How does a binder grip a surface that combines a helix carrying both acidic and basic side chains with a strand offering hydrophobic side chains and backbone hydrogen bonds? That is the problem this site on a DUF4336 domain-containing protein from Alphaproteobacteria poses for a nanobody.

The target: MTSFIPYAPLNVPKPFGEDIWIVDGPEIRMDFGPGSFPFPTRMTVVRVDGALWIHSPIAPDEALFDAIDRLGTVAWLVAPNSIHYWYVADWQERYPGARTAAVPGLDTKAKRPFRIDAWLGDAIDGWPEPVDTILVPGTTVTEAVFFHRPSRTVLLTDLIENFEPQRARSALTRSIIRLAGVAHLRGRTPPDMRLTFWPKRSAVRAAVEGILDWDCERVVMAHGLPYDSGGAAELRRALGWAV

The starting nanobody: QVQLVESGGGLVQAGGSLRLSCAASGRTFSTSPMGWFRQAPGKEREIVGAIFPSGRIAYYADSVRGRVTISRDYAQNTVYLQMNSLKPEDTAVYYCAAIRRTRAYIVVDESSYDYWGQGTQVTVSS

Predicted complex (target, then binder):
């Protein structure tokens, strides 16, 4: 039995906007030294001229691969921070022609090796034109934040978490997400992650100003309920700590 | 191909004002963040400030905050740096720079900037 009620169906591309889909994946447990916490997984798919750009690949599944193949040709695999890379190697095996982009430092930090073809932070030839990218530099975790212009969607990973307490099966889990301030309707940056940004707060503030300047409609994050409207206001609220 | 040309530099007395201009050519002006940098003799180049394509200010360095204003003129494809209350410490070569539209960038990092002007000298006498 999973710790969260899943966003069923799993492993199915669900339209989220123009040429953008979200795919909810199986729950995994993330280690934090002496303990662990359950996280539902999520992948985002963007299509540009028949080519697919895959953000935060989730666990491999044959039905998922079949559905992805019907959407287009996988051209990019993206590891947006040093946490959401685990399944990239599995997707490289299935799609050996795809190029992989990763945040700086992931070549030495990753516990499962995978090929890195491009560094987020460098100029990248062949990058999808409608996908803008800003880096939010942290001391522990740097997160690449993306904007898909046609759907006006901001793609986050861990910068905002927006768990629905009613989907947590135990009172302990519900209490943890409320105490950490990551519960919907008021999802935000987890407190521990905010501390890791403090030494680079000037650069982080400028990055958040750029994210807010996109004036998005939609927001997707790795964990919790996405915002399918009103995204700009939700980002101003959730990221206000940085400005 | 983007070309950036700075102008408006020169000699000015301490306490004076100066406006630098950066004329941009090509398609990048309306879609790219732009920054002003300066390099004083014997020092590393440093960011002065940056402005988003929308006209929103991204950053002003603490050393110039309250004394400078960055603005854009979309009709002339030009970015301005207005500097007031100038000090001898502001003496430097000033550069205009722009970020490639599809780059994953950190707007305060010099390494994010792909296009650079040749620079214009500002000299502040005491």
């Amino acid at each position: 039995m999973t710790s969260f009620i899943p966003y069923a169906p799993l492993n199915v591309p669900k339209p989220f906007g123009e040429d953008i889909w979200i795919v909810d994946g199986p729950e995994i447990r993330m280690d934090f030294g002496p303990g662990s916490f359950p996280f539902p997984t999520r992948m985002t798919v963007v299509r540009v001229d028949g080519a697919l750009w895959i953000h935060s690949p989730i666990a491999p599944d044959e039905a998922l691969f079949d559905a992805i193949d019907r959407l287009g040709t996988v051209a990019w695999l993206v590891a947006p921070n040093s946490i959401h890379y685990w399944y990239v190697a599995d997707w490289q095996e299935r799609y050996p022609g795809a190029r992989t982009a990763a945040v700086p430092g992931l070549d030495t930090k990753a516990k499962r090796p995978f090929r890195i073809d491009a560094w987020l932070g460098d100029a990248i030839d062949g990058w999808p034109e409608p996908v803008d990218t800003i880096l939010v530099p942290g001391t522990t975790v740097t997160e690449a934040v993306f904007f898909h212009r046609p759907s006006r969607t901001v793609l986050l990973t861990d910068l905002i978490e927006n768990f629905e307490p009613q989907r947590a099966r135990s009172a302990l889990t519900r209490s943890i997400i409320r105490l950490a301030g990551v519960a919907h309707l008021r999802g935000r940056t987890p407190p521990d992650m905010r501390l890791t940004f403090w030494p680079k707060r000037s650069a982080v503030r400028a990055a958040v100003e750029g994210i807010l300047d996109w004036d998005c409609e939609r927001v997707v994050m790795a964990h919790g309920l996405p915002y399918d409207s009103g995204g700009a206001a939700e980002l101003r609220r959730a990221l206000g700590w940085a400005v | 191909q983007v070309q950036l040309v700075e102008s408006g530099g020169g000699l000015v007395q301490a306490g004076g004002s100066l406006r630098l201009s950066c004329a941009a050519s090509g398609r990048t002006f309306s879609t790219s963040p732009m920054g002003w940098f300066r390099q004083a003799p014997g020092k590393e180049r440093e960011i002065v400030g940056a402005i988003f394509p929308s006209g929103r200010i991204a950053y002003y360095a603490d050393s110039v905050r309250g004394r400078v204003t960055i603005s854009r003129d979309y009709a002339q494809n030009t970015v301005y740096l207005q500097m007031n209350s100038l000090k001898p410490e502001d003496t430097a070569v000033y550069y205009c720079a722009a970020i490639r539209r599809t780059r994953a960038y950190i707007v305060v990092d010099e390494s994010s900037y792909d296009y650079w002007g040749q620079g214009t000298q500002v000299t502040v006498s005491s």

Structures and outcomes alike are computed predictions, not measurements. Numbering runs sequentially along each chain, and every substitution is in the binder.

At the start, the binder's CDR2 loop meets the target's helix around Glu209 and Asp213, while CDR3 follows the target's strand from Thr133 to Leu135. Each candidate is built on the best design so far, the reference, and compared with it.

Problem: Would arginine 56 to lysine likely compromise the binder's hold?

Solution: Unlikely; the predicted hold tightens, and this becomes the reference. In CDR2, Arg56 forms salt bridges with the target's Glu209 and Asp213, whereas Lys56 simply rests against Asp213. The positive charge stays, but the contacts do not explain the gain.

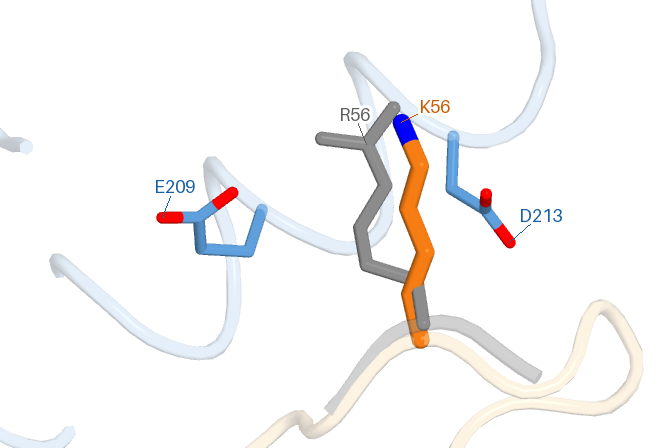
Arginine 56 (gray) to lysine (orange), with the target's Glu209 and Asp213 in blue. Each close-up shows one of several predicted models, with close polar atoms joined by dashes; the text goes by what most predictions agree on, which may be fewer bonds.

Problem: After serine 54 to asparagine, isoleucine 57 to arginine and threonine 102 to serine, does binding go down?

Solution: Yes, predicted binding falls steeply. In the reference, Ser54 hydrogen-bonds to the target's Asp213, Thr102 leans on its Trp127, and Ile57 has no steady partner. The candidate cannot be placed reliably, so the cause is unclear.

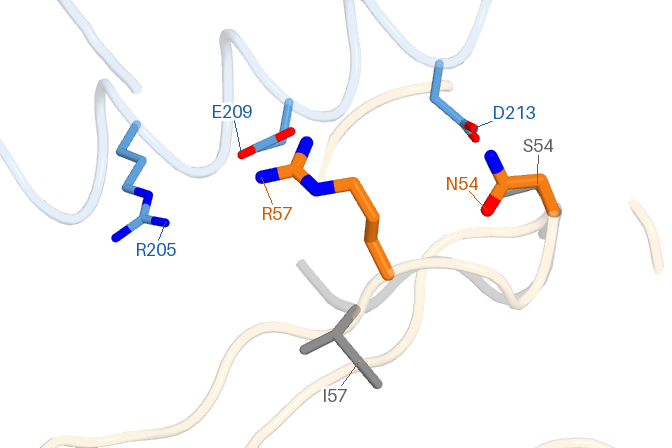
Isoleucine 57 to arginine and serine 54 to asparagine, overlaid on the reference pose, with target Arg205, Glu209 and Asp213.

Problem: Does the candidate with arginine 100 to valine, alanine 104 to serine and tyrosine 105 to glycine lose affinity?

Solution: Yes, much predicted affinity is lost. In the reference's CDR3, Arg100 pairs with target Asp125, Ala104 nestles against Leu120, Thr133 and Leu135, and Tyr105 bonds to the strand backbone while covering Ile134. No dependable arrangement replaces these. Added polarity and glycine's flexibility may unsettle the strand pairing, though no substitution is tested separately.

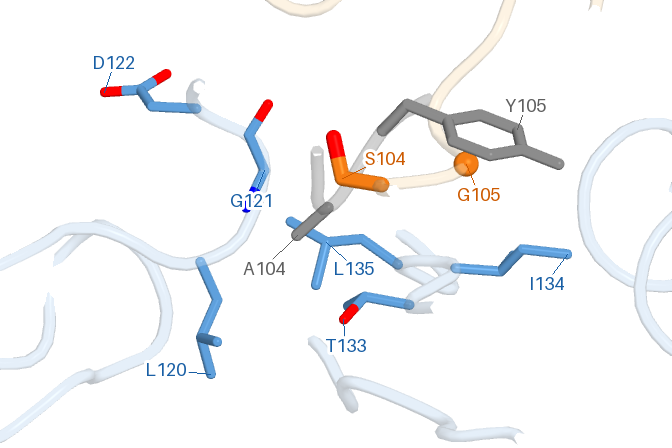
Alanine 104 to serine and tyrosine 105 to glycine, with target Leu120, Thr133, Ile134 and Leu135.

Problem: Is lysine 56 to tyrosine, with alanine 104 to leucine, bad news for binding?

Solution: Yes, the prediction is very bad news, and leaves the binder's position uncertain. Tyrosine removes a positive charge beside the target's Asp213, and leucine adds bulk where a methyl group meets its strand. Either could be responsible.

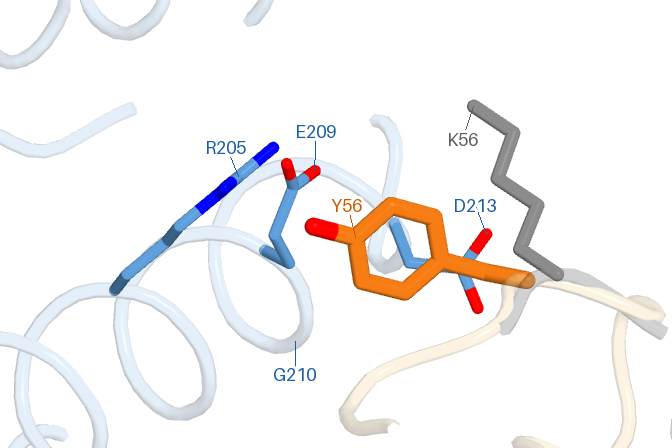
Lysine 56 to tyrosine, overlaid on the reference pose, with target Arg205, Glu209, Gly210 and Asp213.

Problem: Is phenylalanine 52 to histidine, with threonine 102 to alanine, harmful or helpful?

Solution: Very harmful, by prediction. The binder's Phe52 lies against target Glu209 and Gly210, and its Thr102 against Trp127. A more polar ring and a shorter side chain may weaken that packing, but the new contacts are unresolved.

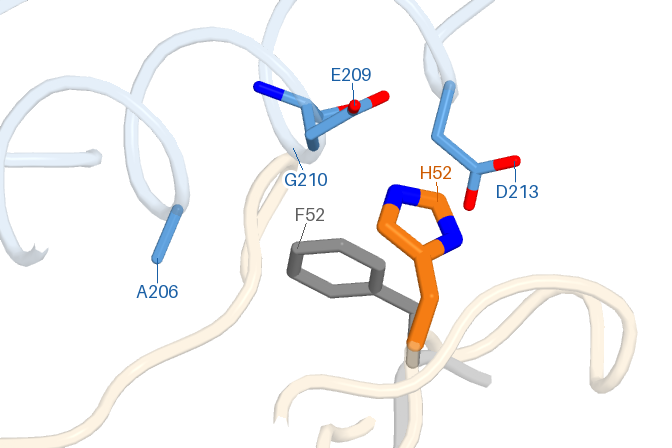
Phenylalanine 52 to histidine, overlaid on the reference pose, with target Ala206, Glu209, Gly210 and Asp213.

Problem: Is binding enhanced by isoleucine 57 to arginine with threonine 102 to serine?

Solution: Yes, predicted binding is greatly enhanced, and both enter the reference. Where Ile57 has no lasting contact, Arg57 forms a salt bridge with target Glu209 and lies along Leu212 and Asp213. Ser102 only grazes the target's Trp127 and nearby residues.

Elsewhere, binder Thr31 meets target Arg149, Tyr59 meets Arg205, and Ser54 adds a backbone hydrogen bond to Asp213. The binder's Arg100 loses its bridge to Asp125, and its Tyr105 the bond to Thr133. Arginine's reach and charge plausibly suit the acidic patch, although the two substitutions share the credit. This same pair fares poorly when accompanied by Asn54 alone.

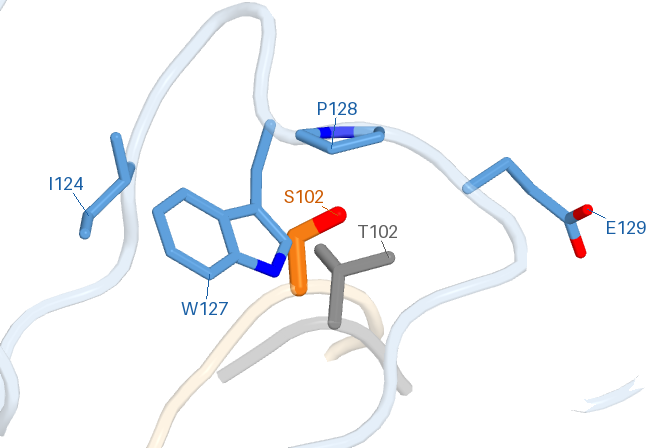
Threonine 102 to serine, with target Ile124, Trp127, Pro128 and Glu129.

Problem: Would serine 54 to glutamine, arginine 101 to asparagine and alanine 104 to leucine likely loosen the hold?

Solution: Yes, the expected hold is far weaker, with no settled placement. The substitutions disturb Ser54's hydrogen bonds to target Asp213, Arg101's salt bridge to Glu129, and Ala104's fit against Leu120 and Thr133. Leu104 again accompanies a large loss, suggesting crowding without proving it.

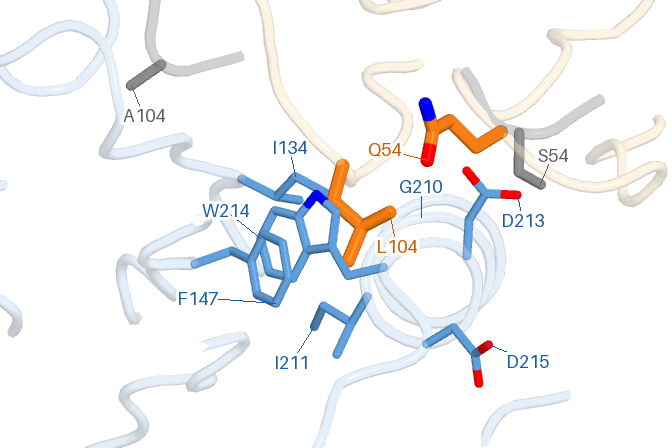
Alanine 104 to leucine and serine 54 to glutamine, overlaid on the reference pose, with target Ile134, Phe147, Asp213 and Trp214.

Problem: After phenylalanine 52 to leucine and serine 102 to asparagine, does binding go down?

Solution: Yes, computed binding drops sharply, and the new geometry is uncertain. Leucine remains hydrophobic but lacks the flat ring that covers target Glu209, Gly210 and Asp213. Shape may therefore matter, though asparagine could also intrude where serine just brushes the target's loop.

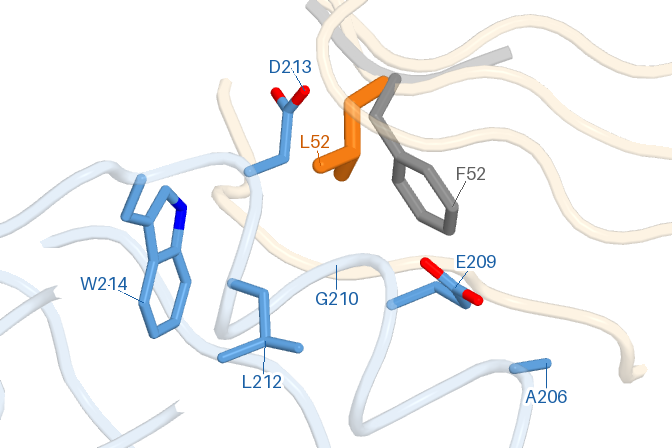
Phenylalanine 52 to leucine, overlaid on the reference pose, with target Glu209, Gly210 and Asp213.

Problem: Does the candidate with serine 32 to asparagine, proline 53 to serine and serine 54 to asparagine lose affinity?

Solution: No, it gains predicted affinity and becomes the reference. Position 32, in CDR1, makes no steady contact either way. Pro53 hardly reaches target Asp213, but Ser53 hydrogen-bonds to it through the backbone. Asn54 keeps a backbone bond to Asp213 and also bonds to the target's main chain at Asp213 and Trp214.

The binder's Gly55 and Lys56 add backbone bonds to Asp213, and Lys56 pairs with target Asp215, while Thr31 leaves Arg149. Replacing proline frees a backbone NH and may let the loop cradle the carboxylate. That could explain why Asn54 is accommodated here, unlike earlier.

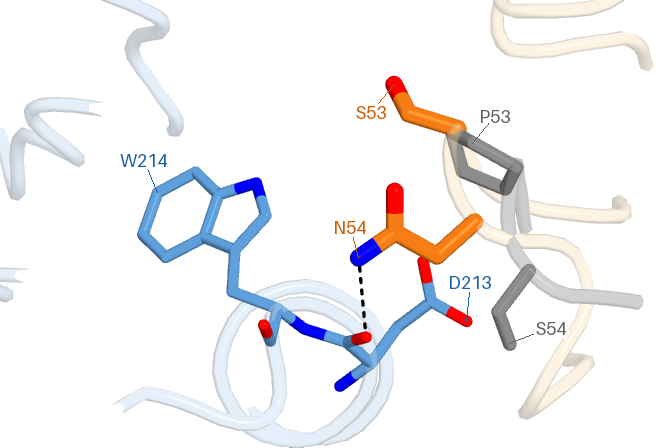
Serine 54 to asparagine and proline 53 to serine, with target Asp213 and Trp214.

Problem: Are glycine 55 to histidine, arginine 100 to glycine and serine 102 to arginine bad news for binding?

Solution: Yes, modelled binding suffers badly, and no clear complex emerges. In the reference, Arg100 and Ser102 only skim target Ala123 and Trp127, whereas Gly55 bonds to Asp213. Histidine may distort that turn, but the CDR3 substitutions cannot be excluded.

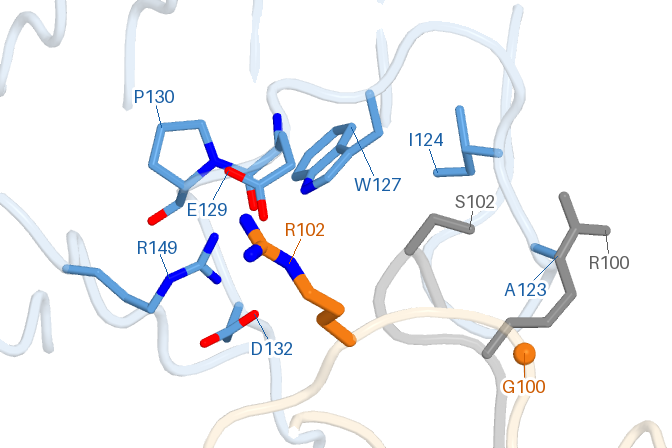
Serine 102 to arginine and arginine 100 to glycine, overlaid on the reference pose, with target Ala123, Trp127 and Glu129.

Problem: Is tyrosine 59 to tryptophan harmful or helpful?

Solution: Severely harmful, the prediction says. In CDR2, Tyr59 sits against the target helix at Arg205 and Ala206. Tryptophan yields no trustworthy placement, so being aromatic seems insufficient: its double ring may be too large, or the hydroxyl may be missed.

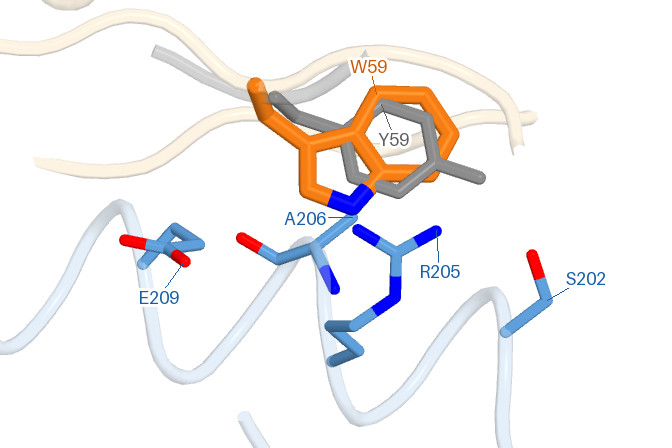
Tyrosine 59 to tryptophan, overlaid on the reference pose, with target Ser202, Arg205, Ala206 and Glu209.

Problem: Is binding enhanced by phenylalanine 52 to glutamine?

Solution: No, predicted binding is greatly diminished, leaving the new contacts undefined. Because target Gly210 has no side chain, a flat ring can approach the helix closely, and a flexible polar amide probably cannot fill that space as well. Here the loss belongs to position 52 alone.

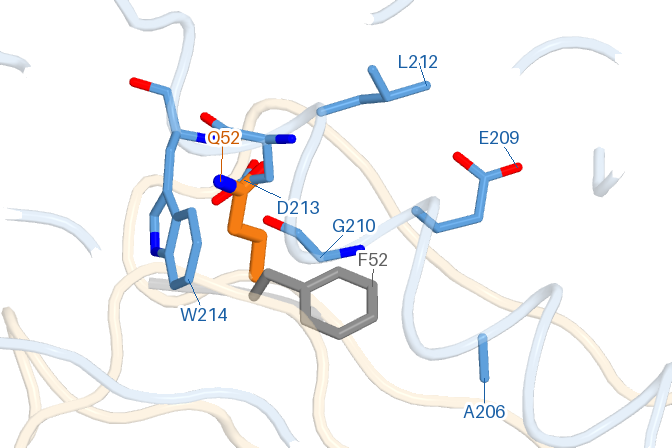
Phenylalanine 52 to glutamine, overlaid on the reference pose, with target Glu209, Gly210 and Asp213.

Problem: Would glycine 55 to tyrosine, alanine 58 to arginine and arginine 101 to tyrosine likely compromise the hold?

Solution: Yes, the modelled hold weakens drastically, without a convincing bound position. In the reference, Gly55 bonds to target Asp213, Ala58 grazes Glu209, and Arg101 now pairs with Asp132, though near the like-charged Arg149. Crowding in CDR2 and the lost salt bridge are both plausible causes.

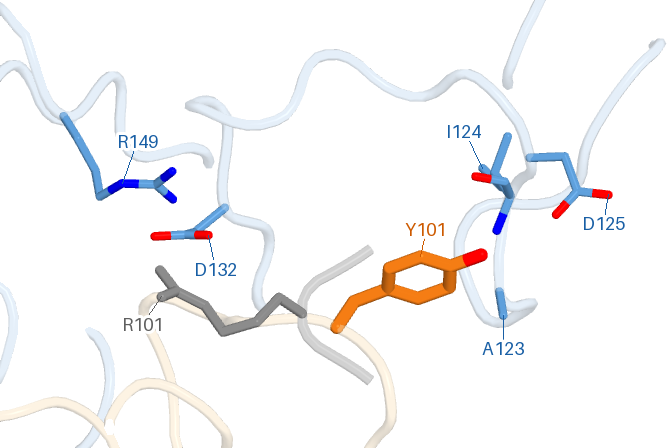
Arginine 101 to tyrosine, overlaid on the reference pose, with target Asp125, Asp132 and Arg149.

Problem: After valine 107 to alanine, does binding go down?

Solution: Yes, predicted binding goes far down. In CDR3, Val107 presses on the target's Ala206, and the alanine candidate finds no reliable fit. Trimming two methyl groups opposite so small a partner probably leaves a gap.

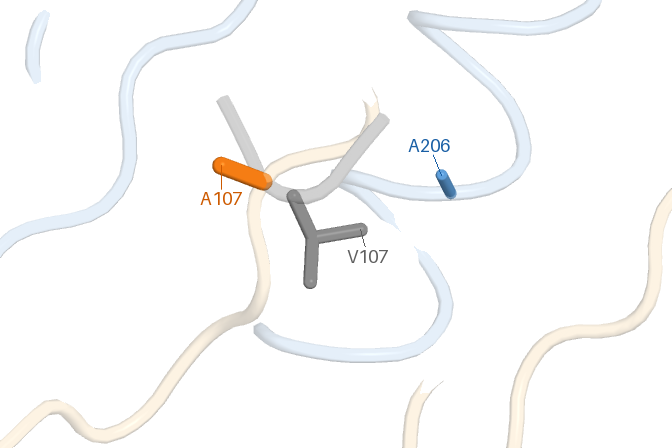
Valine 107 to alanine, overlaid on the reference pose, with target Ala206.

The best design overall carries Asn32, Ser53, Asn54, Lys56, Arg57 and Ser102. It has a confidently modelled interface and is predicted to bind far better than the start.

Its sequence: QVQLVESGGGLVQAGGSLRLSCAASGRTFSTNPMGWFRQAPGKEREIVGAIFSNGKRAYYADSVRGRVTISRDYAQNTVYLQMNSLKPEDTAVYYCAAIRRSRAYIVVDESSYDYWGQGTQVTVSS

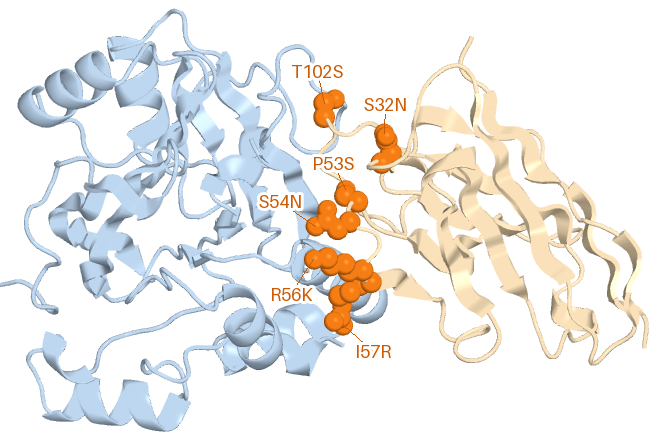
The final complex, with the target pale blue, the binder pale orange and side chains that differ from the start as orange spheres.

So what does this target want? At its acidic patch, the predictions favor a CDR2 whose backbone, from position 53 to 57, surrounds Asp213 with hydrogen bonds. Ser53, Asn54 and Gly55 form that turn, while Lys56 and Arg57 offer positive charges to target Asp215 and Glu209.

Along the helix, they favor closely fitted shapes in the binder: phenylalanine at 52, tyrosine at 59 and valine at 107. Along the strand, on evidence from combined substitutions only, they favor a small Ala104, a backbone-paired Tyr105 and a positive Arg101.

The predictions argue against a polar residue at 52, a larger ring at 59 and a shorter side chain at 107, and more tentatively against bulk at 55 or 104. They also favor treating a loop as a whole, since Asn54 is costly in one setting and part of a gain in another.